Client: How does a binder grip a site that mixes exposed strand backbone, hydrophobic side chains and scattered acidic groups? My target is TusB from Endozoicomonadaceae bacterium Pac_P3-11-1, and my binder is a nanobody, numbered sequentially along its chain.

Target: MNTLHIVNKPGSPLALCQRAILPDDGILFIEDGVYCIKENLDDMKNLTQEQSIYCLKTDCQARGIVTIHPHISVIDYDIFVTLSCQYDQVISWF

Starting nanobody: DVQLVESGGGLVQPGGSLRLSCAASESFFSGKNMAWYRQGPGEQRELVAVITDKGKATYADSVKGRFTISRDNAKNMVYLLMSNLRPEDTAVYYCNRDNKPPWGQGTQVTVSS

A model of the two together, with the target as the first chain:
Amino acid sequence: MNTLHIVNKPGSPLALCQRAILPDDGILFIEDGVYCIKENLDDMKNLTQEQSIYCLKTDCQARGIVTIHPHISVIDYDIFVTLSCQYDQVISWF
Amino acid sequence: DVQLVESGGGLVQPGGSLRLSCAASESFFSGKNMAWYRQGPGEQRELVAVITDKGKATYADSVKGRFTISRDNAKNMVYLLMSNLRPEDTAVYYCNRDNKPPWGQGTQVTVSS
Repeated sequence: MNTLHIVNKPGSPLALCQRAILPDDGILFIEDGVYCIKENLDDMKNLTQEQSIYCLKTDCQARGIVTIHPHISVIDYDIFVTLSCQYDQVISWF
Repeated sequence: DVQLVESGGGLVQPGGSLRLSCAASESFFSGKNMAWYRQGPGEQRELVAVITDKGKATYADSVKGRFTISRDNAKNMVYLLMSNLRPEDTAVYYCNRDNKPPWGQGTQVTVSS
């Protein structure tokens, strides 16, 4: 069973997601969650090695997130819908 | 051991077309959804097209109507046909299955007059 985790801000949502996330899960940063790319990503549970990591294009653009991280890919809404269908479940951490 | 080889990039004029190819090992490819990504100069990598193991394709808005992803499961190949190319399509293009290592070296596409 593979899960897509959606995180909308740093702090408790990210921390709870880290406790639940498993190998082969994906994580998508949306809204203020895109700030996690700058502040938190390098120290989290090997997320950069074991999980598919995405951020939403419009939220990154709106917040001026231009940081290049080798393990993250930017996706738009149409790709997000398709990716969410490829997982067995979606869990939101807001 | 080489898992992925992208090819078919080059220099093309605006409005032109290119066809990219991705050769993958069977273990990397078989039964998996595959995707094309691109990374322009100084930019974060973007996922531009996905194709399921059954052949259903989805595209990012930035390329919809201009790019076509396809696959040949007997040959473990994925293709990206790019039409009506624009300067903003300039990037290194990569194929992958789940946005994780291993990555190929990519293939450079440059759209310039």

Consultant: It has to match hydrogen bonds, shape and charge at once. Every structure and binding effect here comes from computation rather than measurement.

Client: Would T58W, in CDR2, be a step backward for this binder?

Consultant: Yes, predicted binding worsens sharply. The binder's Thr58 rests against the target's helical Thr82 and hydrogen-bonds to it. Tryptophan removes the hydroxyl and adds a large ring, probably a poor fit here, and no reliable complex emerges.

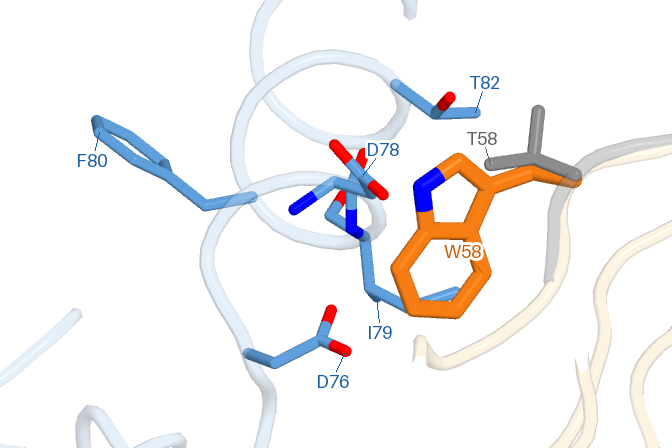
T58W overlaid on the earlier pose near target Asp78, Ile79 and Thr82, with the old side chain gray, the new one orange and target residues blue. The close-ups each come from a single predicted structure, whose polar contacts are dashed; some don't hold up in repeat predictions, and the text doesn't count them.

Client: How does V50M+Y59A+N99K fare against the running best?

Consultant: It is predicted to fare far worse. Met50 reaches the target's Ile79, Thr82 and Leu83, while binder position 59 stays peripheral. Lys99 exchanges asparagine's contacts with target Ile53, Tyr54 and Ser73 for backbone bonds to Ser52, and the binder's Arg45 loses its bond to Ser73. The added packing does not rescue the combination.

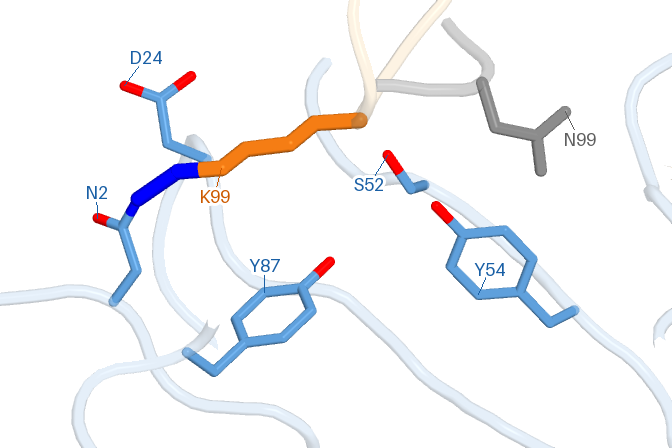
N99K near target Asp24, Ser52 and Tyr54, with the old binder overlaid on the new pose.

Client: Up, down or flat: binding after K100Q?

Consultant: Far down, in the prediction. Lys100, in CDR3, forms a salt bridge with target Asp24, bonds to the Glu50 backbone and lies against Gln51. Neutral glutamine leaves no dependable pose, suggesting that the charge matters.

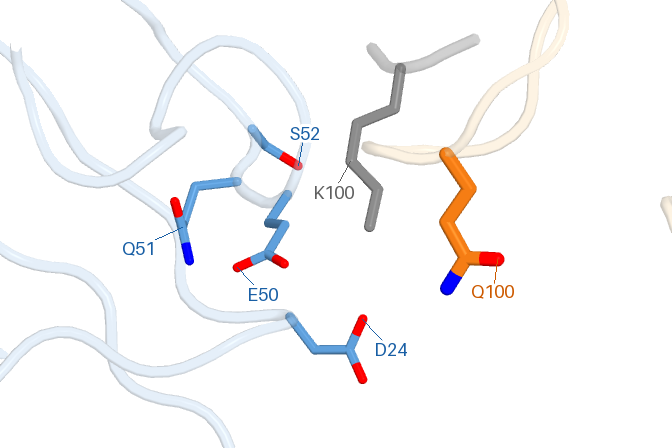
K100Q overlaid on the earlier pose beside target Asp24, Glu50 and Gln51.

Client: Would T58V set the binder back?

Consultant: Yes, modelled binding is much poorer, with no trustworthy placement. Valine is about threonine's size but cannot hydrogen-bond to target Thr82. That points to the hydroxyl, which tryptophan also lacks.

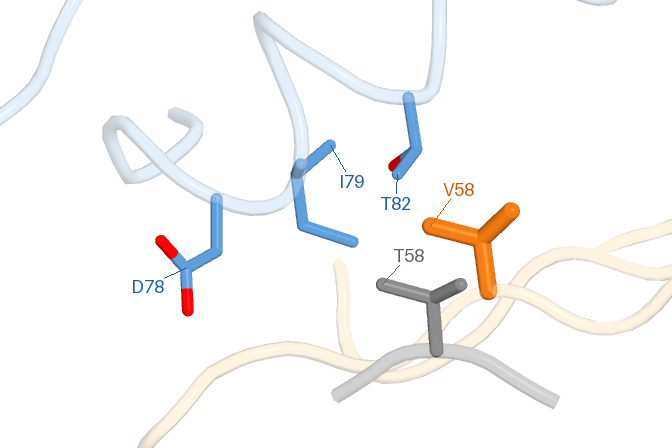
T58V beside target Asp78, Ile79 and Thr82.

Client: How does the N33T+V50I+K100S candidate compare?

Consultant: Its computed binding is far worse, and its position is uncertain. Serine cannot keep the salt bridge to target Asp24, a plausible cause. However, the binder's Asn33 and Val50, both near target Gln86, change too.

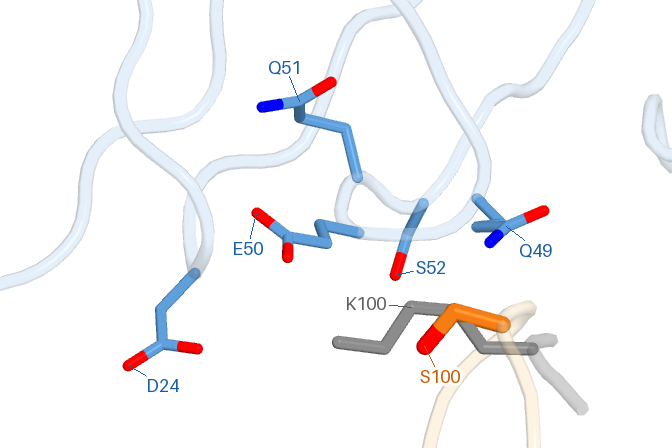
K100S beside target Asp24, Glu50 and Gln51.

Client: Which way does binding go after N33F+Y59R+D98Y?

Consultant: Steeply down, by prediction. Originally, the binder's Asn33 meets target Gln86, its Tyr59 grazes target Asp78 and Ile79, and its Asp98 backbone bonds to target Ser52. Two new aromatic rings may crowd the interface, but there is no credible pose to confirm that.

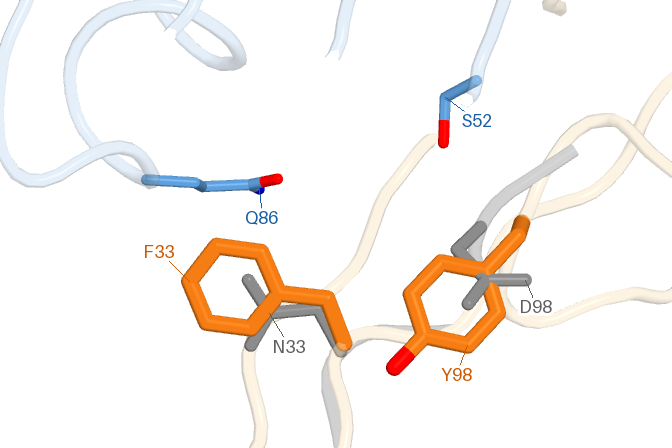
D98Y and N33F overlaid on the earlier pose near target Ser52 and Gln86.

Client: Would V50L+Y59S+N99Y be a step backward?

Consultant: Yes, a large predicted one, with no settled binding mode. Binder positions 50 and 59 start with only glancing contacts, whereas its Asn99 sits against the target's strand residues Tyr54 and Ser73. Tyrosine may be awkward there, though this candidate does not isolate it.

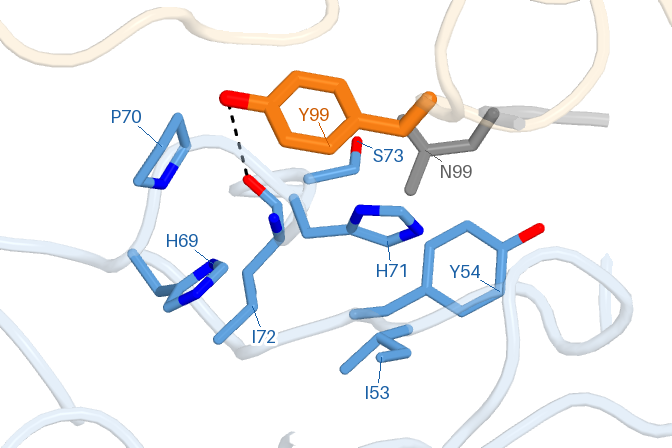
N99Y near target Ile53, Tyr54 and Ser73.

Client: How does N99L fare by itself?

Consultant: Much worse, as modelled, and it cannot be placed reliably. Leucine puts a branched hydrocarbon where asparagine bonds to the target's Ile53 backbone and Ser73. It may cover those polar groups without satisfying them.

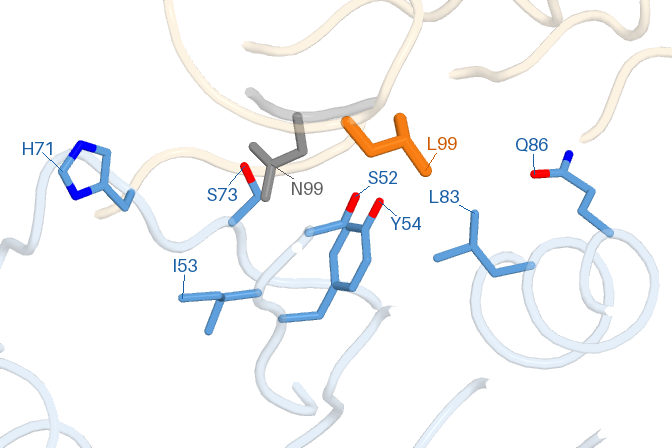
N99L overlaid on the earlier pose near target Ile53, Tyr54 and Ser73.

Client: Up, down or flat after K100P?

Consultant: Predicted binding is down. Proline gives up the salt bridge to target Asp24, and its backbone bonds to Ser52 instead. Neighbouring CDR3 residues gain contacts with target Tyr54, Leu83 and Gln49 but lose bonds to Ser52 and Ile53. This rearrangement may explain why proline costs less than glutamine.

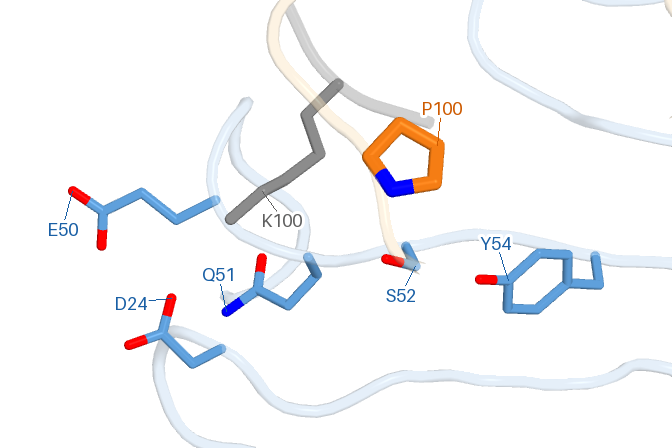
K100P beside target Asp24, Glu50 and Ser52.

Client: Would Y59S+N99Y+K100R lose ground?

Consultant: Yes, expected binding falls a long way. Arg100 keeps the bridge to target Asp24, and Ser59 remains marginal. Tyr99 touches target Tyr54 and Leu83 without asparagine's hydrogen bonds, while the binder's Gln44 shifts its bonds from target His69 and Ile72 to Ile68. Keeping the charge is apparently not enough.

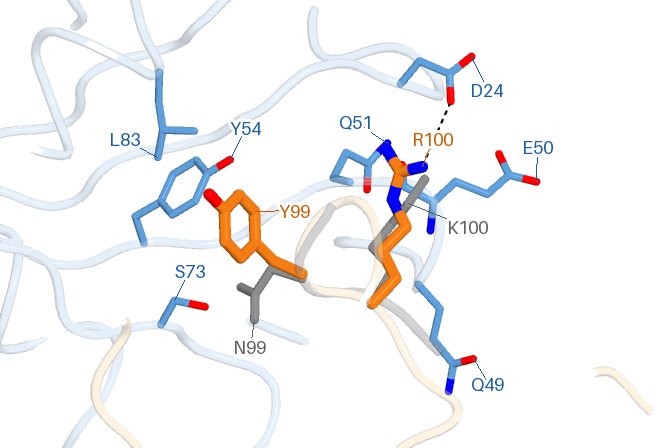
N99Y and K100R near target Asp24, Glu50, Tyr54 and Leu83.

Client: How does K54S fare against the running best?

Consultant: It fares better in the prediction and becomes the running best. Neither lysine nor serine at this CDR2 position holds a lasting contact with the target, so the contacts do not explain the gain.

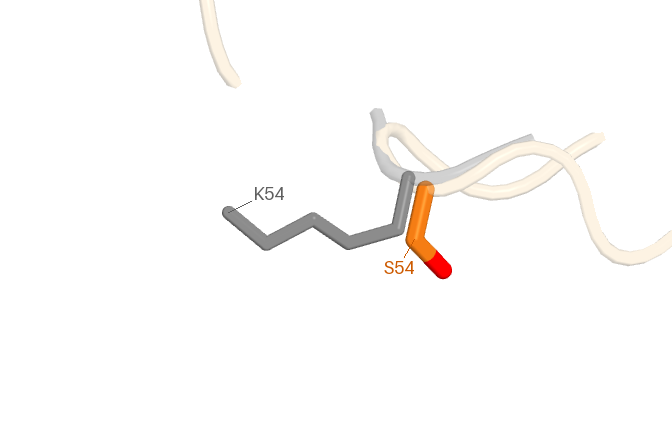
K54S, with no target residue close enough to draw.

Client: Up, down or flat when P101S is added to that?

Consultant: Far down, as computed, with no convincing pose. The binder's Pro101 has no stable target contact to lose. Its ring restricts the backbone, so it may hold CDR3 in a useful shape.

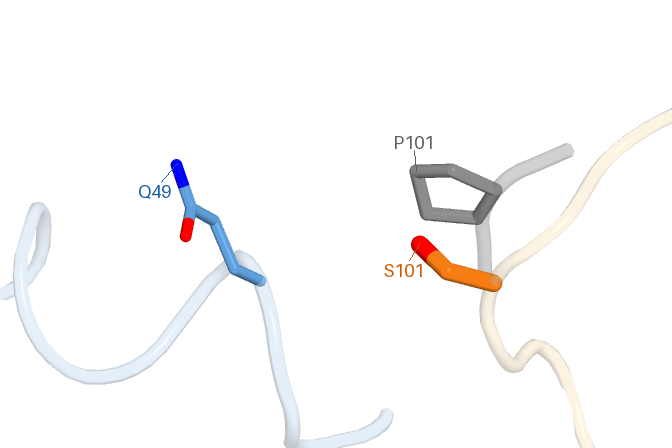
P101S near target Gln49.

Client: Would Y59W+D98E+N99L be a step backward?

Consultant: Yes, predicted binding drops heavily, and the complex is uncertain. The candidate enlarges the binder's peripheral Tyr59 and lengthens its Asp98, whose backbone bonds to target Ser52. It also repeats N99L, which might account for the loss alone.

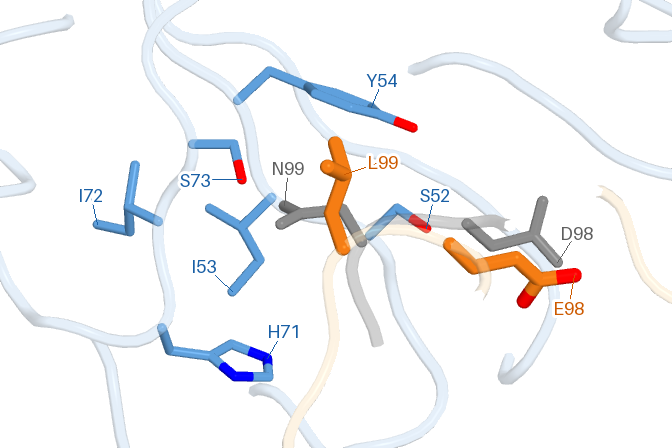
N99L and D98E near target Ser52, Tyr54 and Ser73.

Client: How does K32R compare?

Consultant: It is predicted to bind better, and joins K54S in the running best. This CDR1 position has no persistent target contact before or after. Elsewhere, the binder's Glu46 and Val50 gain packing against target Val74 and Thr82 respectively, while its Asn33 loses packing against target Gln86. The benefit may be indirect.

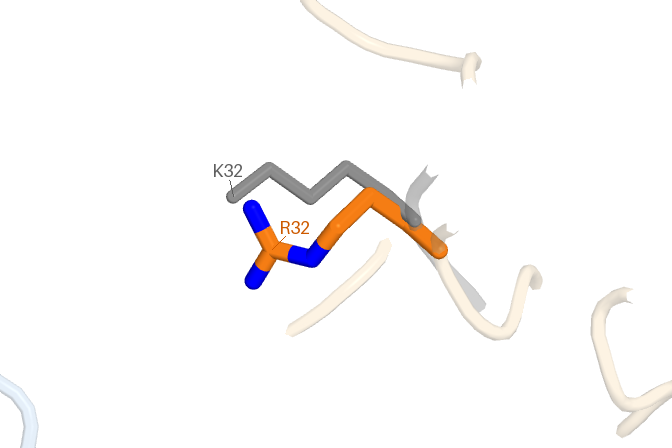
K32R, with no target residue within drawing range.

Client: Up, down or flat: binding after F28Y+N33S+N99G?

Consultant: Up, by prediction, and all three are carried forward. Tyr28 makes no steady contact, and Ser33 hydrogen-bonds to target Gln86, as asparagine does in the previous design. Gly99 gives up asparagine's hydrogen bonds and only brushes target Tyr54 and Ser73, while the binder's Asp98 backbone gains a bond to that tyrosine. Glycine may let the loop settle differently, but no single mutation can take the credit.

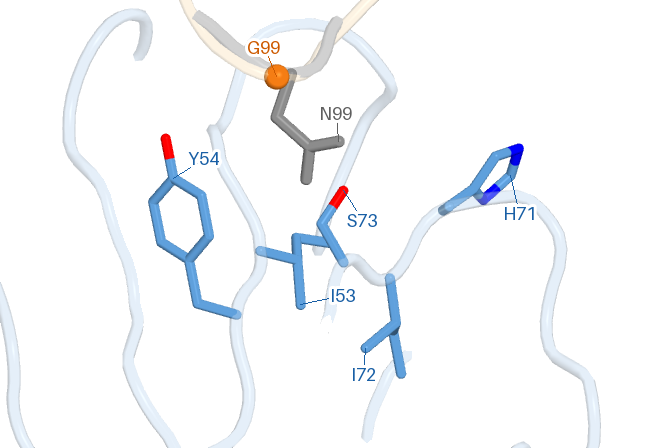
N99G near target Ile53, Tyr54 and Ser73.

Client: Would T58I+D98N+G99V set the binder back?

Consultant: Yes, modelled binding is far weaker, without a reliable pose. Isoleucine removes the hydroxyl that bonds to target Thr82. Asn98 and the branched Val99 may also disturb the loop's backbone bonds to target Ser52 and Tyr54, but these effects cannot be separated.

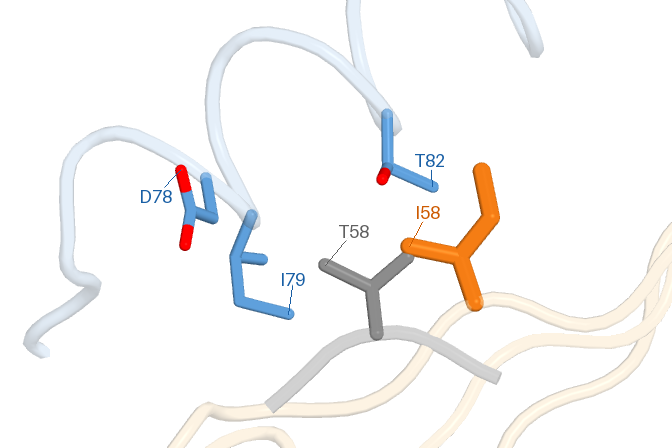
T58I beside target Asp78, Ile79 and Thr82.

Client: Which design comes out best overall?

Consultant: The one carrying F28Y+K32R+N33S+K54S+N99G. It is predicted to bind far better than the start, with a confidently modelled interface.

Final nanobody: DVQLVESGGGLVQPGGSLRLSCAASESYFSGRSMAWYRQGPGEQRELVAVITDSGKATYADSVKGRFTISRDNAKNMVYLLMSNLRPEDTAVYYCNRDGKPPWGQGTQVTVSS

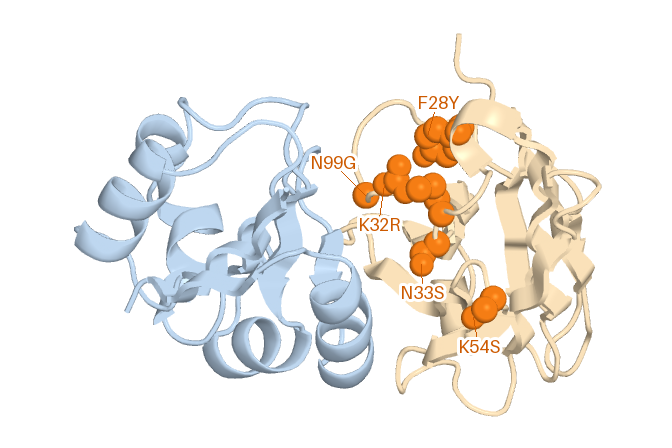
The whole final complex, with the target pale blue, the binder pale orange and side chains that differ from the start as orange spheres.

Client: So what does this target want from a binder?

Consultant: The predictions favor an interface resting largely on the nanobody's framework. Its Gln44 and Arg45 bond to the target backbone from His69 to Val74, its Tyr37 covers target Ser73, and its Leu47 meets target Ile75 and Ile79. Binder Glu46 and Lys64 pair with target Lys57 and Asp78. No candidate varies these positions, so their importance is inferred from contacts.

In the binder's loops, the predictions favor threonine at 58, offering a hydroxyl to target Thr82, a positive lysine at 100 facing target Asp24, and proline at 101. A small polar residue at 33 suits target Gln86, and the binder's Asp98 contributes through its backbone. Position 99 accepts asparagine or, alongside its companion mutations, glycine.

They disfavor hydrophobic replacements at 58 and neutral ones at 100, and every candidate with a hydrophobic or longer side chain at 99 fares poorly. The predicted gains come from candidates that preserve the binder's Thr58, Lys100 and Pro101 while changing residues around or outside the contact surface.